Minibinder design against chloroplastic translation initiation factor IF-3 from Gracilaria tenuistipitata var. liui

Target sequence: MLDKSKKERKRNEIEPLINERIKYSQIRLIDTSGSQLGIYSSSEALTIALNAGLDLVLISEKSNPPVCRIIDYGKYKFAQEKKAKEAKKKQHNVTIKEVKMRYKIDVHDYNVRINQAFRFLQGGDKVKANVIFRGREIQHTKLAIELLNKMAQDLSHISEIQQPPAKDGKNMIMILSPKKI

Starting binder sequence: PLSEEAAFEFDSMIFEAAQGFPGDDEEIEEFVELYHAVLQTGDPEAIRAFYRLYERLRERAARR

Predicted structure:
């Protein structure tokens, strides 16, 4: 059987130790429900896991004693793969570009921000328009709303309001989507 | 009590931390205690504390 050097992978994949690979005289065992079962040898804990039709997984070797959990590792792996596929799909789709402003923005700085937003929208990206409050400025929410509404109006020919101005902590956030042509 | 899918989220974070996050022994023990508390109770305060510690450790790891 002929080997090709291209099949070799030098990167170690991060995988927890499971089942027979776990070898400690004492471990702290957590069951599937999150209950602590107590202190066991790794061989005793493995027996408990296998009798339940599950797996023993090392979660913290740095702890004293090390900590292990009983889970269905195959089910965990499947869930992680599904989650990774979904994250990749979201990232491939549409990006959101942020444009930051203060509520007391002058006309020059406003024009800079509006031009940035315009370019992002033309490129097919959504725009997160973020008015940031500092300290006592949070009292000026009306002015921030007026500013964001002006921005939406100025860009109305190429955008739609996906999320109207709404307060989010010390921020006032609006989201614009590009119009489909 | 958390759903199985929600519990797997916390399992993923603890496995990631166990594999390479820099942390002293006290931080690691706190992380495991928070992990246990989150799994047992689903308490929002424990969840927030778990996320704060996870992000601190993850951020520290990223500085390398």
């Amino acid at each position: 059987m002929l080997d090709k050097s291209k099949k070799e992978r030098k990167r170690n994949e991060i995988e927890p130790l499971i089942n027979e690979r776990i070898k400690y005289s004492q471990i702290r065992l957590i069951d599937t429900s999150g209950s602590q079962l107590g202190i066991y040898s790794s061989s005793e804990a493995l027996t408990i896991a296998l009798n339940a039709g599950l797996d023993l997984v090392l979660i913290s070797e740095k702890s004293n004693p090390p900590v292990c959990r009983i889970i269905d590792y195959g089910k965990y792996k499947f869930a992680q793969e599904k989650k990774a596929k979904e994250a990749k799909k979201k990232q491939h789709n549409v990006t959101i570009k942020e444009v930051k402003m203060r509520y007391k923005i002058d006309v020059h700085d406003y024009n800079v921000r509006i031009n940035q937003a315009f370019r992002f929208l033309q490129g097919g990206d959504k725009v997160k328009a973020n008015v940031i409050f500092r300290g006592r400025e949070i009292q000026h929410t009306k002015l921030a709303i007026e500013l964001l509404n002006k921005m939406a109006q100025d860009l109305s020919h190429i955008s739609e309001i996906q999320q109207p101005p709404a307060k989010d902590g010390k921020n006032m956030i609006m989201i614009l989507s590009p119009k489909k042509i | 009590p958390l759903s199985e899918e929600a519990a797997f989220e916390f399992d993923s974070m603890i496995f990631e931390a166990a594999q390479g996050f820099p942390g002293d022994d006290e931080e690691i023990e706190e992380f495991v205690e928070l992990y246990h508390a989150v799994l047992q109770t689903g308490d929002p305060e424990a969840i927030r504390a778990f996320y704060r510690l996870y992000e601190r450790l993850r951020e520290r790891a990223a500085r390398r």

Every structure here, and every gain, loss or neutral effect, is a computational estimate rather than a measurement.

Step 1. The predicted outcome of p.Glu4Trp with p.Leu39Thr is a large loss of binding. In the binder's first helix, Glu4 forms a salt bridge with target Lys75, which uncharged tryptophan cannot do. In its second helix, Leu39 rests against target Gly34 and Arg69, where threonine would offer less reach. The variant has no reliable pose, so either loss may matter. The starting design remains the incumbent.

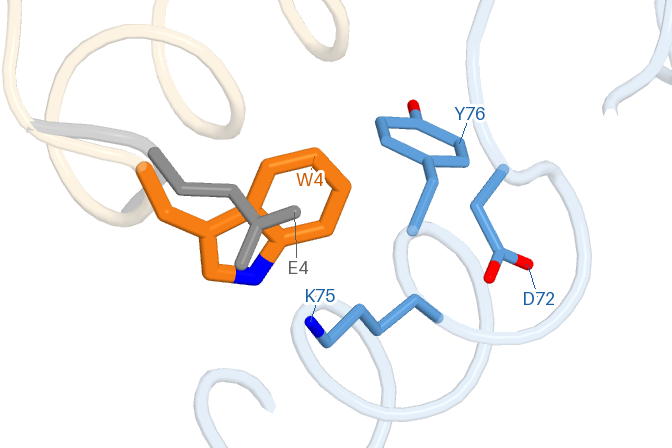
The p.Glu4Trp site near target Asp72, Lys75 and Tyr76, with the old side chain gray, the new one orange and target residues blue. Throughout, dashed lines are the polar contacts of just the one model drawn; the text goes by what most predictions agree on, which may be fewer bonds.

Step 2. The variant with p.Ala18Asp and p.Ile28Met is thought to be much better able to bind the target. Binder Ala18, in the first helix, only grazes target Ile59. Aspartate hydrogen-bonds to target Ser60 and the backbone of Glu61 and Lys62, despite the nearby negative charge of Glu61. In the second helix, Met28 gives up the faint contacts of Ile28. Binder His36 gains target Ile30 but loses Gly34 and Ser35, and binder Val32 leaves target Val67. The new hydrogen bonds are the likeliest explanation, though neither replacement is tested alone. Both enter the incumbent.

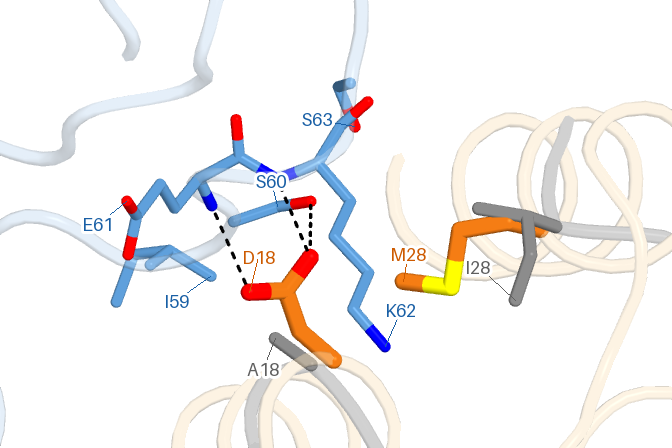
The p.Ala18Asp and p.Ile28Met sites beside target Ile59, Ser60, Glu61, Lys62 and Ser63.

Step 3. Together, p.Phe8Val and p.Tyr35Glu likely disfavor complex formation strongly. Binder Phe8, in the first helix, lies against target Ile71, Lys75 and Tyr76, a surface valine is probably too small to cover. Binder Tyr35, in the second, covers target Ile30 and Ile59, where glutamate would bring charge to a nonpolar patch. These are inferences, since the variant cannot be placed with confidence. Neither replacement is kept.

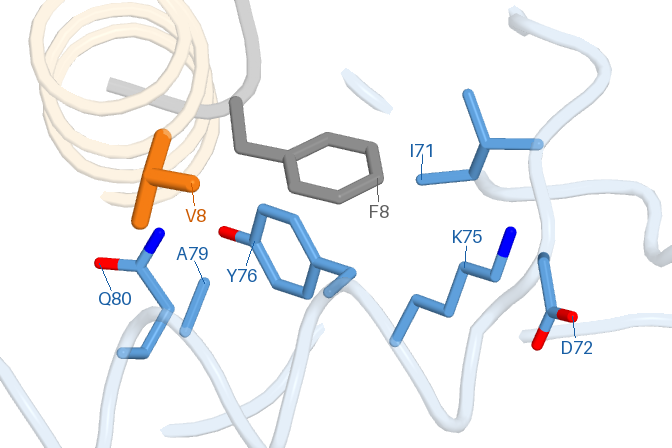
The p.Phe8Val site among target Ile71, Lys75, Tyr76 and their neighbors.

Step 4. From what the model says, combining p.Glu5Tyr, p.Asp18Leu and p.His36Asn likely diminishes binding sharply. Binder Glu5 has no lasting target contact in the incumbent, while His36 meets target Ile30 and Gln36. Leucine cannot reproduce the side-chain hydrogen bonds of binder Asp18 to the target's Ser60 to Lys62 stretch. That is a plausible cause, but with three changes and no dependable pose it is unproven. The incumbent stands.

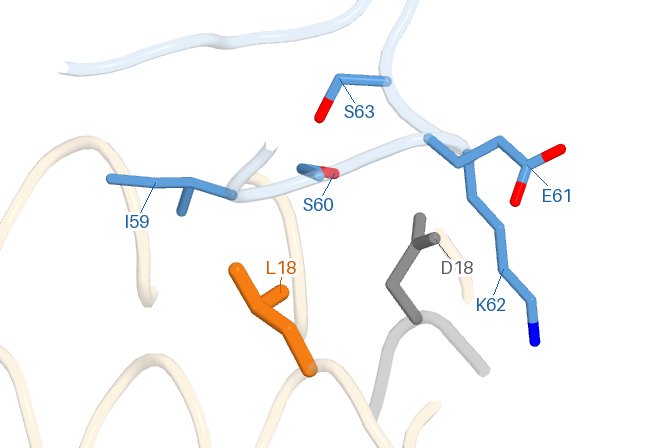
The p.Asp18Leu site beside target Ser60, Glu61 and Lys62.

Step 5. Model output for p.Glu9Lys with p.Gln19Lys: essentially unaltered binding. Both lie in the binder's first helix. Reversing the charge at position 9 removes a salt bridge with target Lys83. Meanwhile, Lys19 turns a glancing contact with target Glu61 into a salt bridge, and binder Glu5 pairs with target Lys82. The changes may offset each other, or these ion pairs may contribute little. The variant is not adopted.

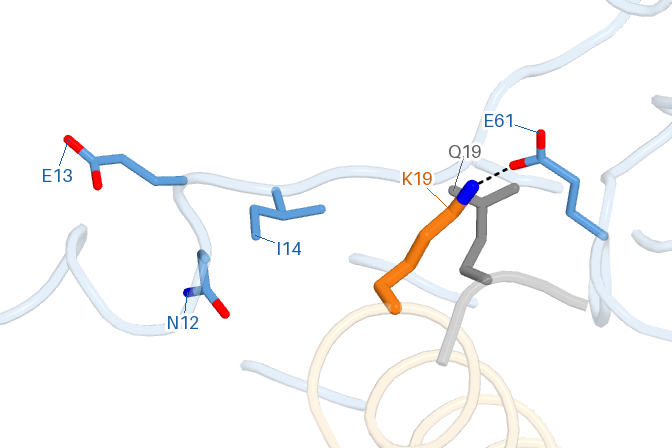
The p.Gln19Lys site with target Asn12, Glu13, Ile14 and Glu61.

Step 6. The computed outcome of p.Glu5Arg with p.Tyr35Arg is a large loss of binding. Binder Glu5 has no regular partner in the incumbent, though arginine there could be repelled by target Lys82. Binder Arg35 would put a charge over target Ile30 and Ile59, close to the positive Arg69. No credible pose emerges to test either idea, and both replacements are dropped.

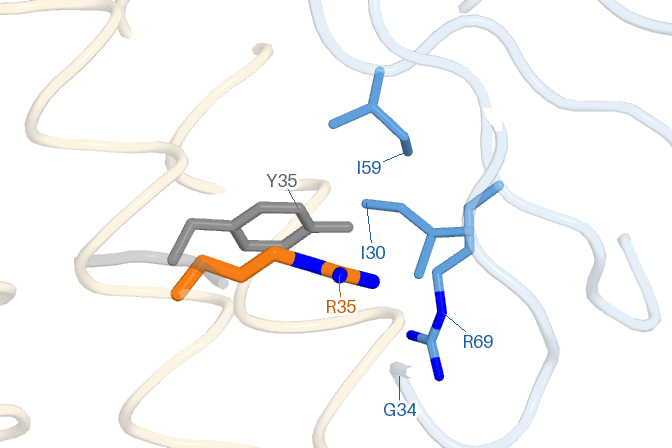
The p.Tyr35Arg site with target Ile30, Gly34, Ile59 and Arg69.

Step 7. The variant with p.Tyr35Ser and p.His36Met is thought to be better able to bind the target. Binder Ser35 abandons the ring's contacts with target Ile30 and Ile59. Flexible, nonpolar Met36 keeps the histidine's partners, target Ile30 and Gln36, and adds Gly34. The pose shifts: binder Val32 regains target Val67 and binder Gln40 hydrogen-bonds to the backbone of target Gly34, while binder Leu39 leaves target Arg69. The reseating may outweigh the lost ring, which is evidently dispensable here. Both replacements are carried forward.

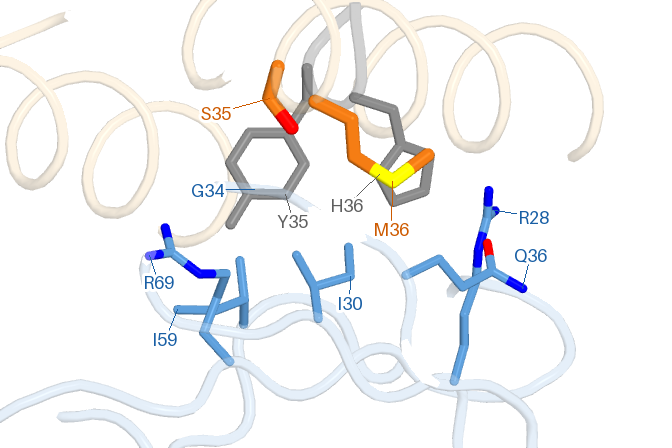
The p.His36Met and p.Tyr35Ser sites with target Ile30, Gly34, Gln36, Ile59 and Arg69.

Step 8. As a set, p.Ser12His, p.Ser35Phe and p.Gln40Arg likely favor complex formation. In the binder's first helix, His12 trades the serine's hydrogen bond to target Gln80 for one to Tyr76, and lies against both. Phe35 fills the space over target Ile30, Ile59 and Arg69. Arg40 still touches target Gly34 but forfeits the glutamine's hydrogen bonds to Gly34 and Ser35. Binder Asp11 also gains contact with target Tyr76, and binder Phe15 with target Ile59. Fuller packing probably explains the gain, though no one replacement can claim it. All three join the incumbent.

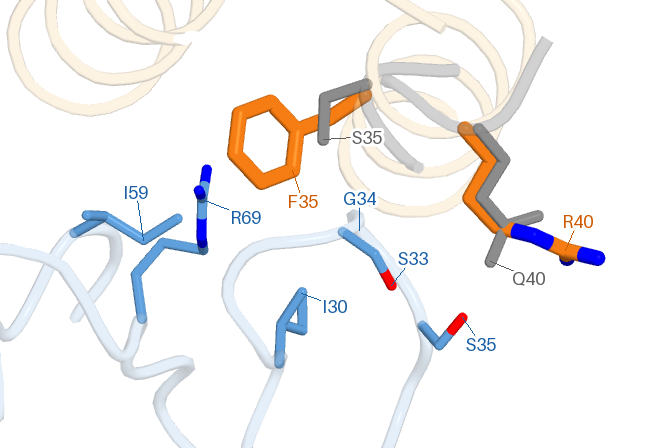
The p.Gln40Arg and p.Ser35Phe sites with target Ile30, Gly34, Ser35, Ile59 and Arg69.

Step 9. From what the model says, p.His12Lys, p.Phe15Lys and p.Phe35Met together likely diminish binding greatly. Three binder rings go at once: His12 from target Tyr76 and Gln80, Phe15 from target Ile14, Glu15, Pro16 and Ile59, and Phe35 from target Ile30, Ile59 and Arg69. Lysine seems especially ill suited to the largely nonpolar surroundings of position 15, but the complex is too uncertain to assign a cause. None is retained.

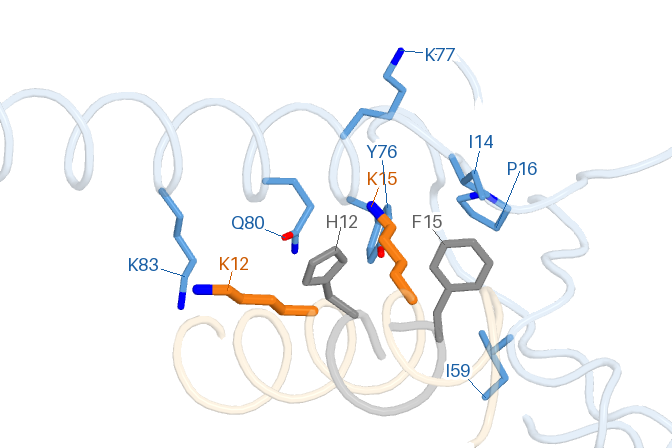
The p.Phe15Lys and p.His12Lys sites with target Ile14, Pro16, Ile59, Tyr76 and Gln80.

Step 10. Model output for p.Asp11Glu, p.Met28Leu and p.Arg40Glu: severely impaired binding. In the binder's first helix, Glu11 preserves the salt bridge with target Arg69 but leaves Tyr76 for Ile59 and Ile71. The longer side chain may be pushing its charge into nonpolar surroundings. Binder Leu28 gains contact with target Lys62, and binder Glu40 exchanges contact with target Gly34 for a hydrogen bond to Ser35. Elsewhere, binder Gln19 loses target Ile14 and binder Pro22 loses target Lys62. The incumbent is unchanged.

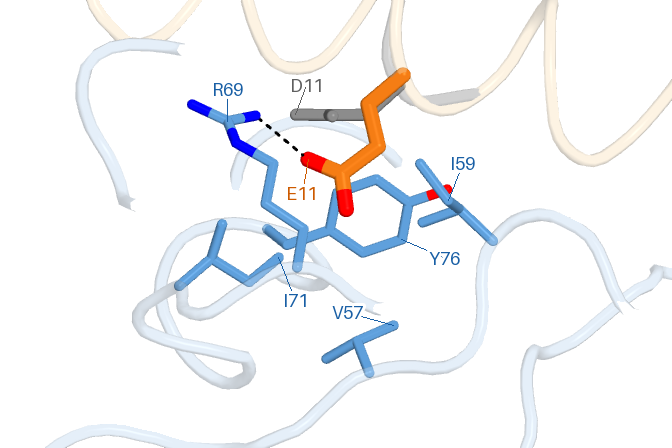
The p.Asp11Glu site with target Val57, Ile59, Arg69, Ile71 and Tyr76.

Step 11. The expected outcome of p.Gln19Arg with p.Leu39Val is no real change in binding. Binder Arg19 only brushes target Ile14, which the glutamine rests against. The shorter Val39 holds target Gly34 but no longer reaches Arg69. Binder Phe15 also loses target Ile59, and the backbone of binder Asp18 loses a hydrogen bond to target Lys62. These contacts appear to be expendable here, but the variant offers no advantage and is set aside.

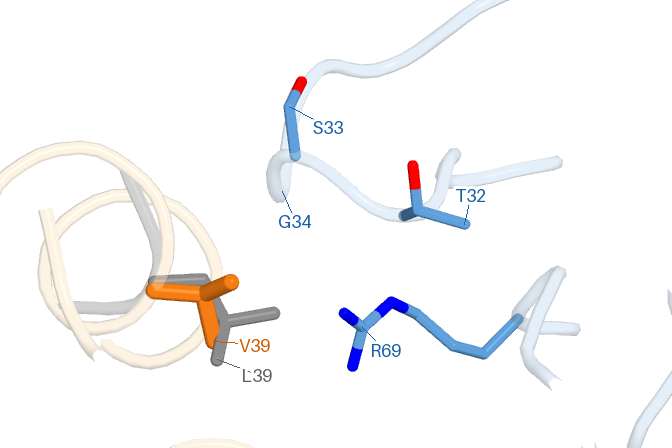
The p.Leu39Val site with target Thr32, Ser33, Gly34 and Arg69.

Step 12. The variant with p.Glu33Asp and p.Arg48Leu is thought to be about as able to bind the target as the incumbent. In the binder's second helix, aspartate maintains the glutamate's salt bridge with target Arg28, so either length of acid seems to serve. In the third helix, Leu48 touches target Ile114, whereas arginine has no persistent partner. This nonpolar contact outside the main site brings no evident benefit, and neither replacement is kept.

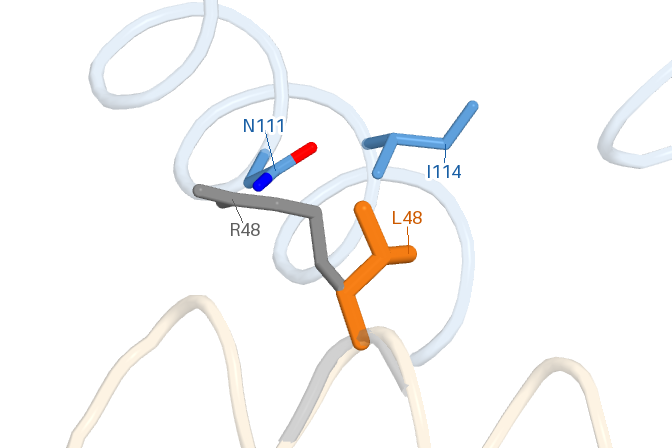
The p.Arg48Leu site with target Asn111 and Ile114.

Step 13. Pairing p.Asp11Glu with p.Pro22Val likely disfavors complex formation strongly. Binder Glu11 again keeps its salt bridge with target Arg69 while moving from Tyr76 to Ile59 and Ile71. In the loop after the first helix, valine loses the proline's contact with target Lys62 and may loosen the turn. Binder Phe15 and Gln19 lose target Ile59 and Ile14, respectively. The resemblance to step 10 casts suspicion on Glu11, without isolating it. The incumbent stays.

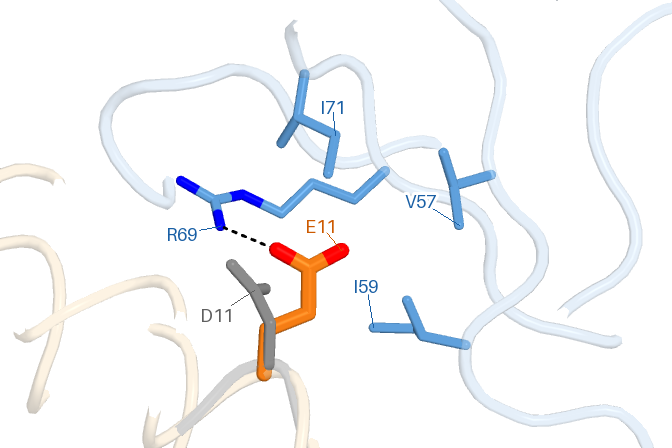
The p.Asp11Glu site with target Val57, Ile59, Arg69 and Ile71.

Step 14. From what the model says, p.Glu9Lys, p.Asp11Thr and p.Asp18Thr together likely diminish binding markedly. Binder Lys9 loses the salt bridge with target Lys83, a change tolerated in step 5. Thr11 stays against target Tyr76 but offers Arg69 only an uncharged hydrogen bond. Thr18 touches target Ser60 and bonds to the backbone of Ile59, in place of the aspartate's network with Ser60, Glu61 and Lys62. Binder Phe8 gains target Ala79, while binder Pro22 loses target Lys62. Removing the two aspartates is the more probable cause, and the variant is discarded.

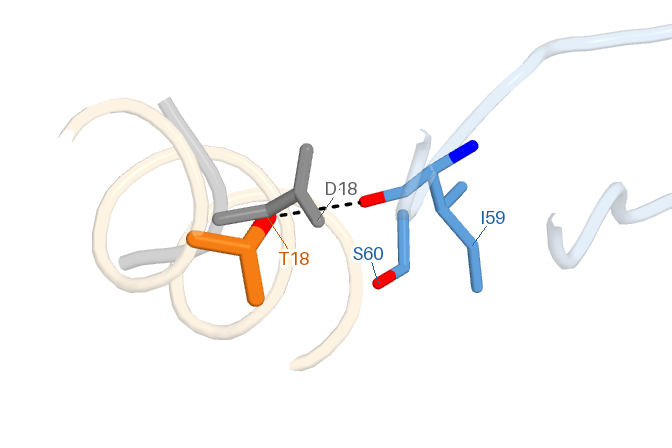
The p.Asp18Thr site with target Ile59 and Ser60.

Step 15. Model output for p.His12Gly with p.Arg40Gln: greatly impaired binding. Glycine removes the binder side chain that meets target Tyr76 and Gln80, and tends to destabilize helices. Glutamine at binder position 40, beside target Gly34, is already present in earlier incumbents, so Gly12 is the stronger suspect. No trustworthy pose is available to check this, and neither replacement goes forward.

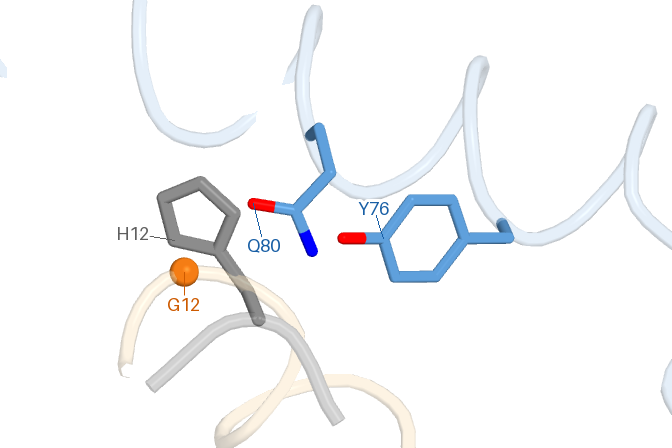
The p.His12Gly site with target Tyr76 and Gln80.

Step 16. The predicted outcome of p.Glu33Leu with p.Arg40Glu is a loss of binding. Binder Leu33 cannot form the salt bridge with target Arg28 and finds no other stable contact. Binder Glu40 only skims target Gly34 and Gln36. Binder Asp11 gains target Ile59 and binder Met36 gains target Arg28, but binder Phe15, Pro22 and Val32 lose target Ile59, Lys62 and Val67, respectively. The missing ion pair and looser packing could both contribute. The incumbent is retained.

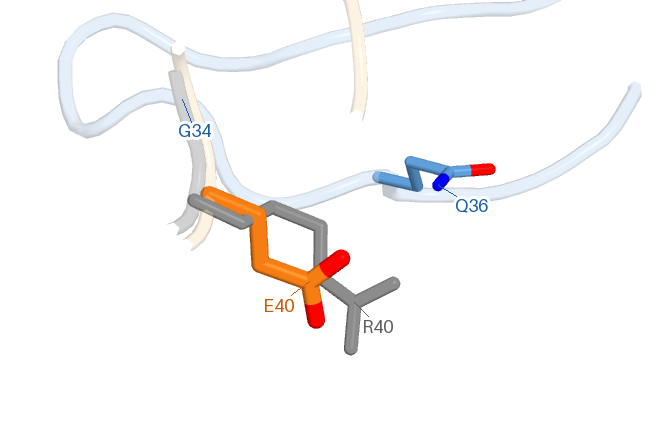
The p.Arg40Glu site with target Gly34 and Gln36.

The best design overall comes from step 8, with a confidently modelled interface and much stronger predicted binding than the start. Its net replacements are p.Ser12His, p.Ala18Asp, p.Ile28Met, p.Tyr35Phe, p.His36Met and p.Gln40Arg.

Final binder sequence: PLSEEAAFEFDHMIFEADQGFPGDDEEMEEFVELFMAVLRTGDPEAIRAFYRLYERLRERAARR

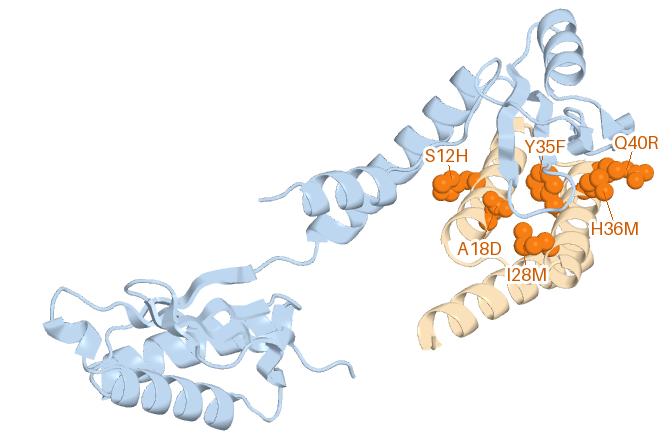
The whole final complex, with the target pale blue, the binder pale orange and side chains that differ from the start as orange spheres.

Because replacements always come in groups, preferences at single positions are inferred. On the binder's first helix, the predictions favor short acids: Asp11 to pair with target Arg69, and Asp18 to hydrogen-bond with target Ser60 and the Glu61 and Lys62 backbone. They also favor rings: Phe8 against target Ile71, Lys75 and Tyr76, His12 against target Tyr76 and Gln80, and Phe15 against target Ile14, Pro16 and Ile59.

On the second helix, they favor nonpolar Phe35 and Met36 around target Ile30, although serine at 35 is tolerated alongside Met36. Either acid at binder position 33 serves target Arg28. Binder Glu4 and Pro22, facing target Lys75 and Lys62, are worth preserving, while positions 9, 19 and 48 look more permissive and 39 accepts valine.

The predictions argue against charge at binder positions 15 and 35, lengthening or neutralizing Asp11, removing the carboxylate at 18, shrinking Phe8, glycine at 12 and glutamate at 40.